# A nanobody against a GreA/GreB family elongation factor

An isoleucine projects from a loop of this target, a GreA/GreB family elongation factor from a Peptococcaceae bacterium, and several side chains of the starting nanobody gather around it. Neighbouring loops and helices complete the site.

Target sequence: MKKLSISIHAFESILESLVKLEEERDLILEYYVDPNDRARISQLIEKYIETIDLFLGIVEREDTWDKKLPLVTLDCEVEVEDILTQVRQKLRLVNATDEIKHGDVSIFSAPGNALLLKKTGSIVELELPAGKKKYRITGINAII

Starting nanobody: EVQLVESGGGLVQAGGSLRLSCVASGITIAGDQMAWYRQPPGNERDWVATILYKSTYYADSVKGRFTVSRDNAKNTLYLQMNSLEPEDTATYYCWDLDHQIWGQGTLVTVSS

Here is the predicted structure of the unmutated complex.
């Protein structure tokens, strides 16, 4: 059975984003003046760090140009498909400290949180500007 | 009750300025990813600007003329619109991505 693997470049991208998130945790929490929001964001960050640390510890690294990832991470591109219309779109998952572009989704937003750490094939319910819809995750790629 | 309420729309002559406000209640918008959209008469809703913390990004058609900003103490998102053109005529909506809420809209009419 083939072991779980990702490219060296995807591994380094995930690790770089993880380290940045750990370093910026206190700054990020300052953005949220409401204590309940701060607690929620802190727990999300802790869960992400723990999950990604485990993932990076078990995954094999391959010298390839493949950007495919087995789960949704910070700083990745996710392709989703509306299960009713089969219309596809791509979303970039970003940190609160990143420079935002059109179509980016903060991991701390409701739709970002619903996508984070999910696997290809998962069905999620997202409410985006176009409305509340069910989507299938059809692709996950590192941004290198 | 959770809601976003836009205000500041109205009739203005081309070349003029308006400042739109989006006041949030029932939620705290500090830190949220928020955006302004507009719907011209008889057309679909178009993206105008996005803010996440202090990072902003603008549609090409408004870049340099519009500024999005946020006042956390007043729990309010703003859109400063300068050098208005008749093509800017639309109902303007604020959107909070974190809480997944639209405002009701405020109409801006720019006459030539």
């Amino acid at each position: 059975m083939k072991k779980l693997s990702i490219s060296i470049h995807a591994f380094e991208s995930i690790l770089e984003s993880l380290v940045k998130l750990e370093e910026e945790r206190d700054l990020i929490l300052e953005y949220y003046v409401d204590p309940n929001d701060r607690a929620r964001i802190s727990q999300l960050i802790e869960k992400y760090i723990e999950t990604i640390d485990l993932f990076l510890g078990i995954v094999e690294r391959e010298d390839t140009w493949d950007k495919k990832l087995p789960l949704v991470t910070l700083d990745c591109e996710v392709e989703v498909e509306d299960i009713l219309t089969q219309v596809r779109q791509k979303l970039r998952l970003v940190n609160a400290t990143d420079e935002i572009k059109h179509g980016d989704v903060s991991i701390f937003s409701a739709p970002g949180n619903a996508l984070l750490l999910k696997k290809t094939g998962s069905i999620v319910e997202l409410e985006l500007p176009a409305g509340k819809k069910k989507y299938r995750i059809t692709g996950i790629n590192a941004i290198i | 009750e959770v809601q976003l309420v836009e205000s500041g729309g109205g009739l203005v002559q081309a070349g003029g300025s308006l400042r739109l406000s989006c006041v949030a209640s029932g939620i705290t918008i500090a830190g949220d990813q928020m955006a302004w959209y507009r719907q011209p008469p008889g057309n679909e809703r178009d993206w105008v600007a996005t803010i996440l913390y202090k990072s902003t990004y603008y549609a090409d058609s408004v870049k340099g003329r519009f500024t999005v900003s946020r006042d956390n103490a007043k729990n309010t998102l703003y859109l400063q619109m300068n050098s208005l053109e008749p093509e800017d005529t639309a109902t303007y909506y604020c959107w909070d991505l974190d809480h997944q809420i639209w405002g009701q809209g405020t109409l801006v009419t720019v006459s030539s």

All structures here are computed, and each mutation's effect on binding is inferred from those models rather than measured. Numbering is sequential along each chain and follows no antibody scheme. Each design is made from, and compared with, the best so far, called the incumbent.

## CDR2 and the isoleucine loop

The first design combines p.Ala30Val and p.Ser55Leu. The binder's Ala30 grazes target Tyr31, Tyr32 and Val33, while its Ser55 touches target Glu99 and hydrogen-bonds to the backbone of that isoleucine, Ile100. The result is a much poorer predicted binder. Val30 meets target Tyr31, and Leu55 spreads across the loop without the hydrogen bond. Extra hydrocarbon contact may be poor compensation for a hydroxyl that satisfies the backbone.

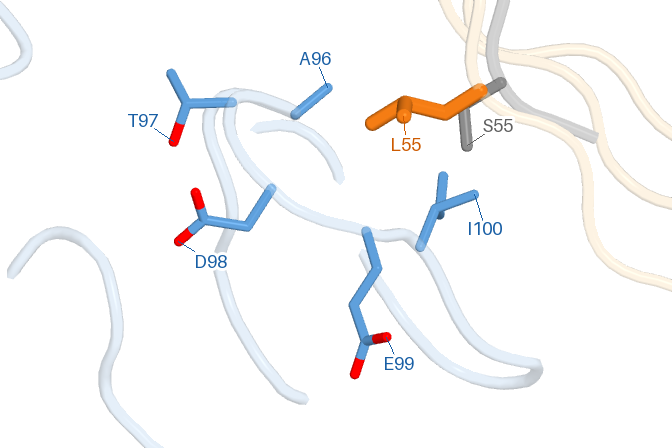
The p.Ser55Leu mutation beside target Ala96 to Ile100, with the old side chain gray, the new one orange and target residues blue. Each close-up shows one of several predicted models, with close polar atoms joined by dashes; the text follows the consensus of the predictions, so the two can differ.

The mutations p.Thr50Ile and p.Ser55Ala alter two binder residues that touch target Ile100. Together they are predicted to destabilize the complex severely, and no reliable binding arrangement emerges. Alanine also lacks serine's hydroxyl, although the larger Ile50 could share the blame.

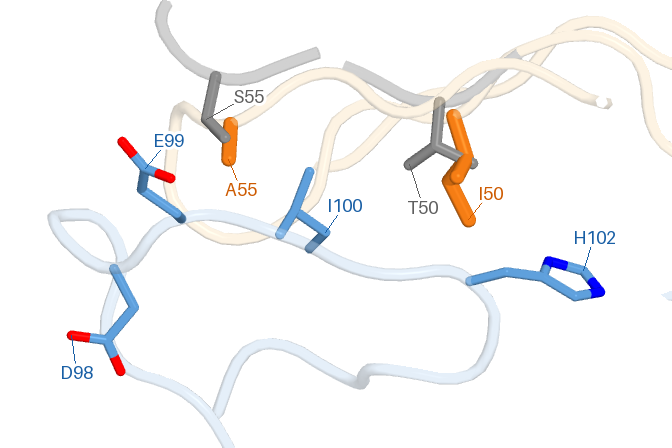
The p.Ser55Ala and p.Thr50Ile mutations, overlaid on the incumbent's pose near target Glu99, Ile100 and His102.

Next come p.Leu52Tyr and p.Tyr53His. Binder Leu52 sits among target Ala96, Ile100 and Ser106, and binder Tyr53 leans on the helical Tyr31 of the target. This design is a far poorer predicted binder. Yet Tyr52 reaches target Val94 and Asn95 and hydrogen-bonds to Ser106 and the Ala96 backbone, while His53 adds contact with Ala96. These gains do not explain the outcome; perhaps the ring at 52 is too bulky.

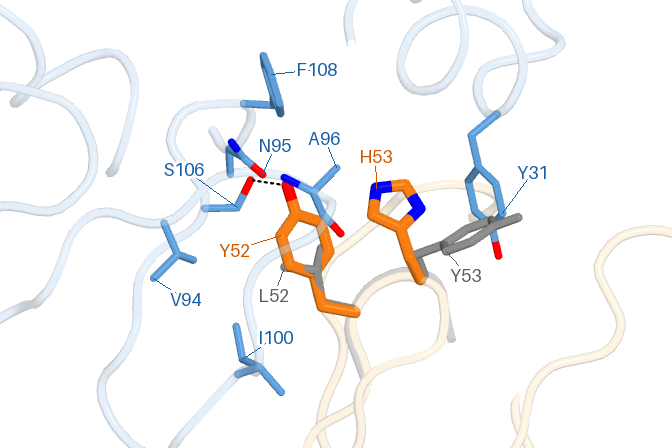
The p.Leu52Tyr and p.Tyr53His mutations among target Tyr31, Ala96, Ile100 and Ser106.

## CDR1 and CDR3 on the flanks

In the design carrying p.Gly31Met and p.Gln100Phe, the replaced glycine brushes target Tyr31 and Tyr32. The glutamine touches target Ala110 and Pro111 and hydrogen-bonds to the Glu127 backbone. The pair is predicted to destabilize the complex greatly, leaving the nanobody's placement uncertain. Both mutations add hydrophobic bulk, and either might crowd the interface.

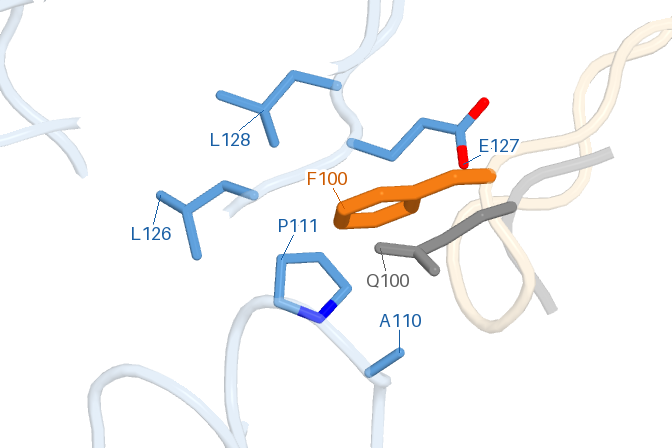
The p.Gln100Phe mutation, overlaid on the incumbent's pose beside target Ala110, Pro111 and Glu127.

Binder Thr28 only skims target Val33, Asp34 and Asp37, whereas binder Leu97 nestles against Val105, Ser109 and Pro111. Introducing p.Thr28Leu and p.Leu97Asn gives a much poorer predicted binder with no dependable docking geometry. A polar amide probably suits the valine and proline surface badly, though its effect is not isolated.

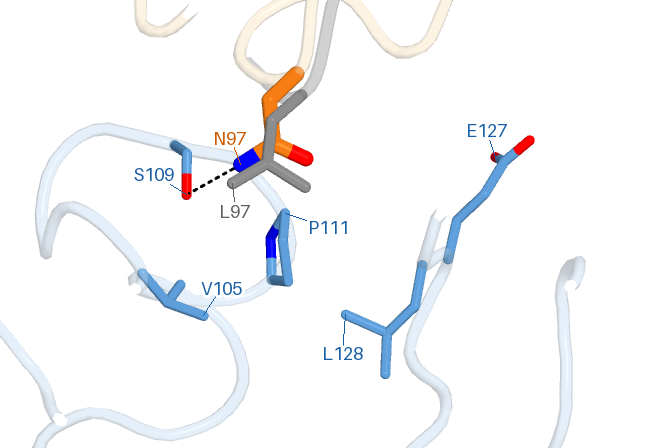
The p.Leu97Asn mutation near target Val105, Ser109 and Pro111.

## Around the target's paired tyrosines

With p.Leu52Val and p.Tyr53Leu, the binder changes the leucine that touches target Ala96, Ile100 and Ser106 and the ring that meets target Tyr31. The combination is predicted to destabilize the complex. Leu53 contacts target Tyr31, Ala96 and Thr97, but Val52 falls short of Ser106, and binder Ser55 shifts its hydrogen bond from the Ile100 backbone to that of Asp98. The shorter valine may let CDR2 slip.

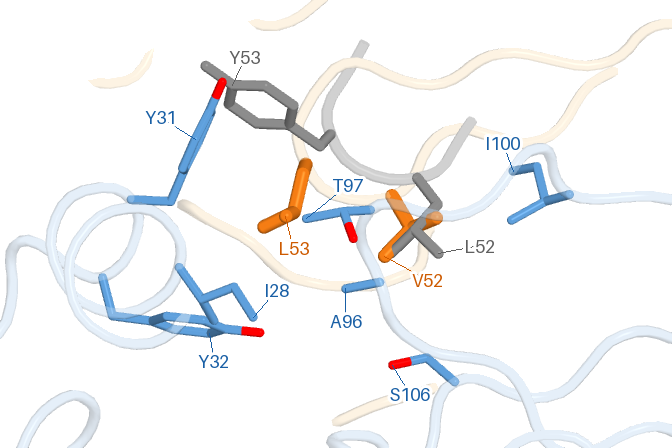
The p.Tyr53Leu and p.Leu52Val mutations near target Tyr31, Ala96, Thr97, Ile100 and Ser106.

Another design joins p.Gly31Arg, at the glycine skirting the tyrosines, with p.Asp98Asn. Binder Asp98 touches target Ser109 and shares a main-chain hydrogen bond with Ala110. A poorer predicted binder results. Arg31 lies against both tyrosines and bonds to the target's Leu27 backbone. Asn98 still touches Ser109, but the Ala110 bond passes to binder Leu97, which loses its hydrophobic contacts. That displacement of CDR3 plausibly outweighs the gains in CDR1.

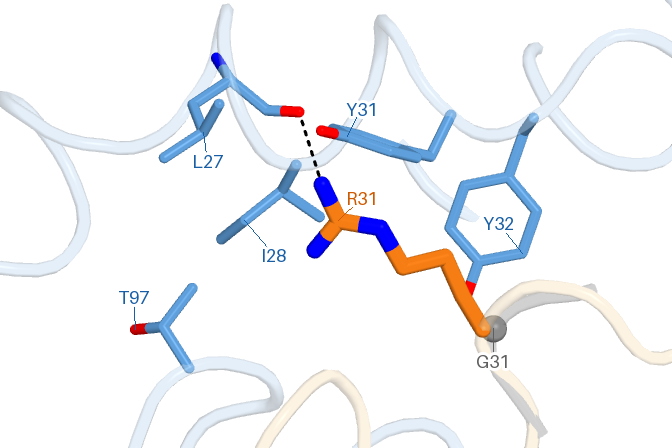
The p.Gly31Arg mutation beside target Leu27, Tyr31 and Tyr32.

The same binder residues, one by the tyrosines and one by target Ser109 and Ala110, next receive p.Gly31Thr and p.Asp98Ile. These are predicted to destabilize the complex strongly, and the model finds no convincing orientation. Both new side chains branch close to the backbone, which may restrict the shapes the loops can adopt.

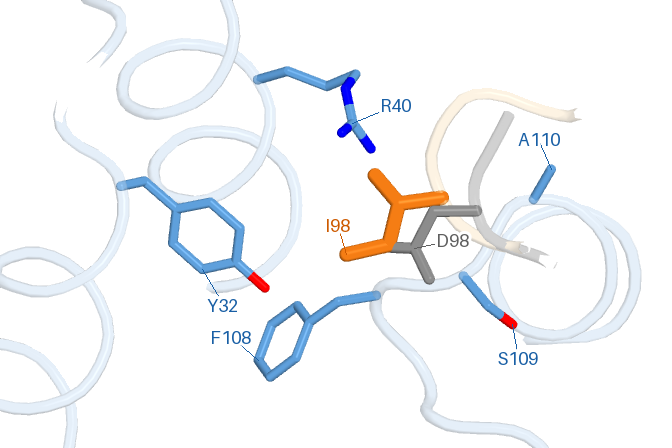
The p.Asp98Ile mutation near target Tyr32, Arg40, Ser109 and Ala110.

The mutation p.Ala30Gly trims the methyl group near target Tyr31 to Val33, while p.Asp98Asn neutralizes the side chain against target Ser109. This design is a better predicted binder and becomes the incumbent. Gly30 only brushes target Tyr31, and Asn98 retains Ser109. The contacts offer no explanation, since hydrogen bonds to target Ala110 and Glu127 disappear from this model. Added flexibility or the removed charge may help. Asn98 is evidently tolerated, which points to Arg31 as the likelier liability in the earlier pairing.

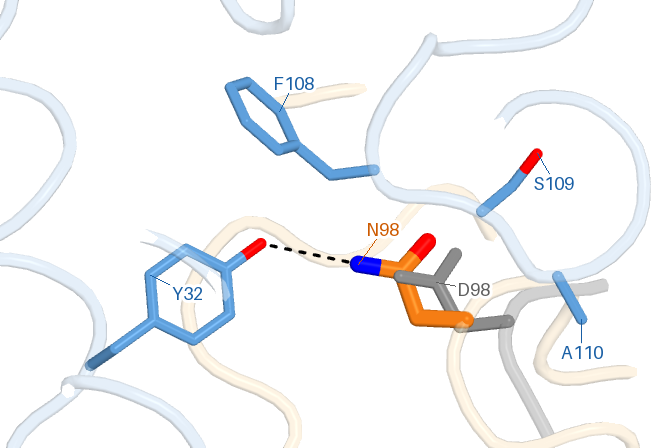
The p.Asp98Asn mutation beside target Phe108, Ser109 and Ala110.

## The centre and its rim

On this new background, p.Gln33Trp and p.Trp95Tyr replace a glutamine that hydrogen-bonds to the backbone of target Asp104 and Ser106, and a tryptophan resting against target Glu127. The outcome is a far poorer predicted binder that cannot be placed with confidence. An indole is unlikely to reproduce the glutamine's bonds, and the smaller ring at 95 may add to the cost.

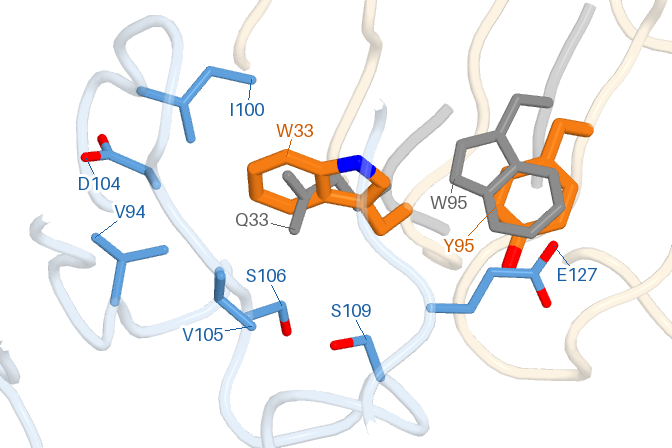
The p.Gln33Trp and p.Trp95Tyr mutations near target Asp104, Ser106 and Glu127.

Binder Lys54 makes only glancing contact with target Tyr31, and binder Ser55 still holds the Ile100 backbone beside Glu99. Applying p.Lys54Glu and p.Ser55Leu is predicted to destabilize the complex. Glu54 gains a hydrogen bond to target Tyr31, and Leu55 covers Thr97 to Ile100 but again forfeits the backbone bond. Every design lacking Ser55 fares worse, suggesting that its hydroxyl matters, although none changes it alone.

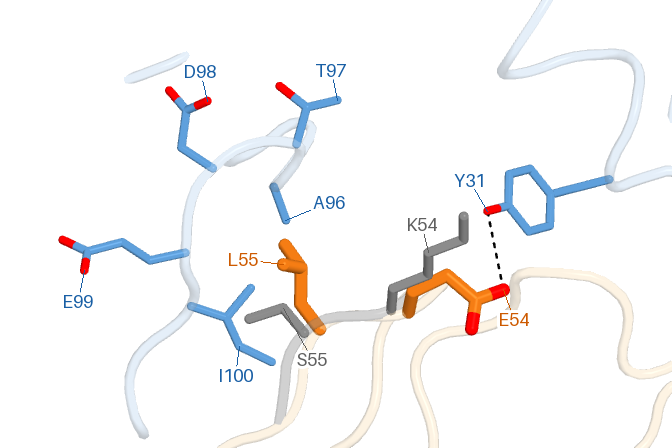
The p.Ser55Leu and p.Lys54Glu mutations beside target Tyr31 and Thr97 to Ile100.

Serines enter CDR1 through p.Thr28Ser and p.Gly31Ser, replacing residues that lightly touch target Val33 and Asp37 and the two tyrosines, respectively. Predicted binding is essentially unchanged, and the incumbent stays. Ser28 remains peripheral, while Ser31 contacts target Tyr31 and hydrogen-bonds to Tyr32. Binder Trp102, however, loses target Pro129. Position 31 seems to accommodate a small side chain, with no net benefit here.

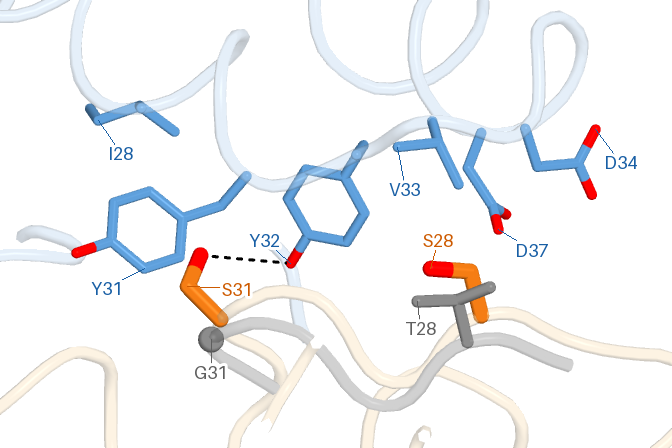
The p.Thr28Ser and p.Gly31Ser mutations beside target Tyr31 to Asp34 and Asp37.

## Along the loop backbone

Two binder tyrosines give way in p.Tyr53Leu and p.Tyr57Asp. In the incumbent, the first touches target Leu27, Tyr31 and Thr97, and the second lies along Ile100, Lys101 and His102. The pair is predicted to stabilize the complex and is carried forward. Leu53 meets target Tyr31, Ala96 and Thr97. Asp57 hydrogen-bonds to the His102 backbone, and its negative charge may complement the adjacent Lys101. Binder Gln100 also recovers its bond to target Glu127. Leucine's acceptance at 53 suggests that Val52 accounts for the earlier setback, though the backgrounds differ.

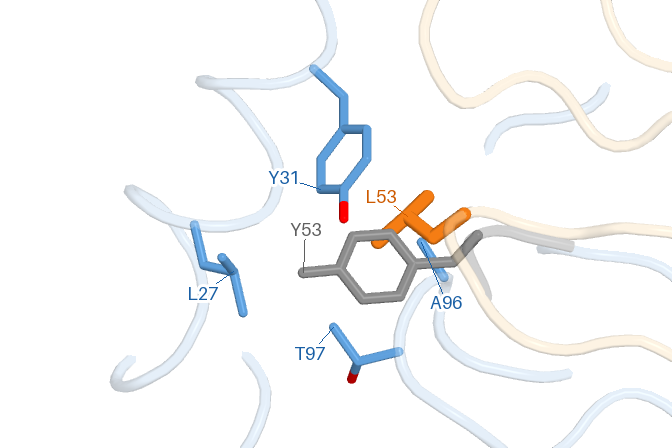
The p.Tyr53Leu mutation among target Leu27, Tyr31, Ala96 and Thr97.

The mutation p.Leu52Asn makes the residue among target Ala96, Ile100 and Ser106 polar. Alongside it, p.Gln100Gly removes the side chain that touches target Ala110 and Pro111 and bonds to Glu127. The design is a better predicted binder and takes over as incumbent. Gly100 retains only slight contact, but Asn52 hydrogen-bonds to the backbone of target Ala96 and Asp98 while still touching Ile100. Binder Leu53 gains a main-chain bond to Ala96 and reaches target Ile28. A leucine-sized amide probably satisfies this backbone without tyrosine's bulk, although the glycine may contribute too.

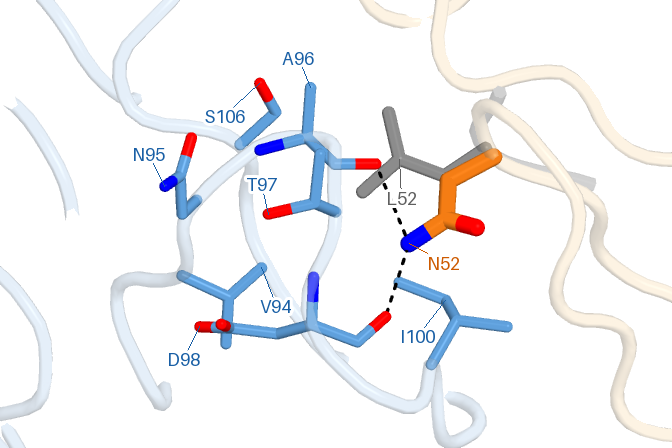
The p.Leu52Asn mutation beside target Ala96, Asp98, Ile100 and Ser106.

## Side-chain reach on either flank

One side chain lengthens and another shortens with p.Asp32Glu and p.Leu97Val. Binder Asp32 hydrogen-bonds to target Tyr32, and binder Leu97 fits against Val105, Ser109 and Pro111. These conservative mutations are predicted to destabilize the complex sharply, so neither is kept. Glu32 loses the hydrogen bonds, and Val97 no longer reaches Val105 and merely grazes the other two. Both positions appear sensitive to length.

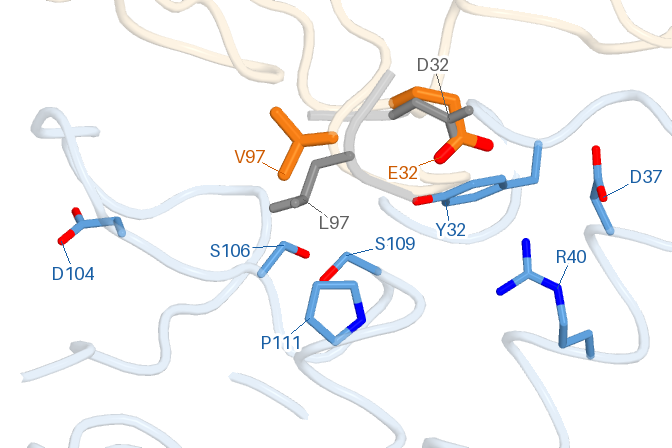
The p.Leu97Val and p.Asp32Glu mutations near target Tyr32, Ser109 and Pro111.

## The assembled interface

The best design carries p.Ala30Gly, p.Leu52Asn, p.Tyr53Leu, p.Tyr57Asp, p.Asp98Asn and p.Gln100Gly. It is a far better predicted binder than the starting nanobody, and its interface is modelled with confidence.

Final nanobody: EVQLVESGGGLVQAGGSLRLSCVASGITIGGDQMAWYRQPPGNERDWVATINLKSTDYADSVKGRFTVSRDNAKNTLYLQMNSLEPEDTATYYCWDLNHGIWGQGTLVTVSS

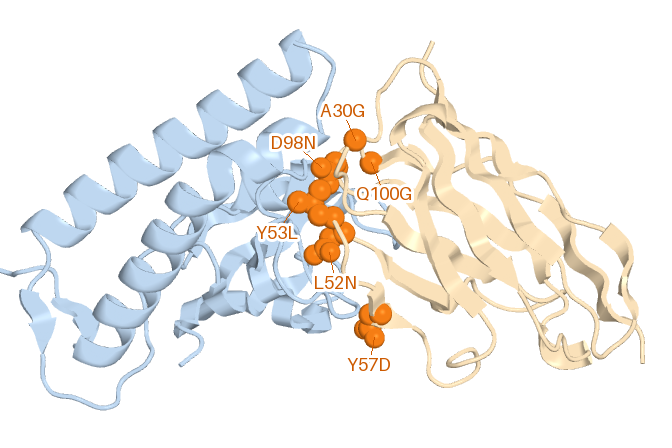
The whole final complex, with the target pale blue, the binder pale orange and side chains that differ from the start as orange spheres.

The predictions favor compact polar side chains that hydrogen-bond to the target's backbone around Ile100. Binder Asn52 engages Ala96 and Asp98, Ser55 engages Ile100, Asp57 engages His102, and Gln33 engages Asp104 and Ser106. On the flanks, binder Asp32 holds target Tyr32, and Asn98 regains the main-chain bond to target Ala110.

Hydrophobic groups are favored around this network: binder Leu53 against target Ile28 and Tyr31, and Leu97 against Val105 and Pro111. The binder's Trp47 stays against target His102, and its Tyr37, Trp95 and Trp102 around target Pro129.

Because every mutation is tested in a pair, individual preferences remain inferences. The models argue for keeping binder positions 30 and 31 small, and against bulky rings at 33, 52 or 100, loss of the hydroxyl at 55, a longer acid at 32, or a shorter or polar residue at 97.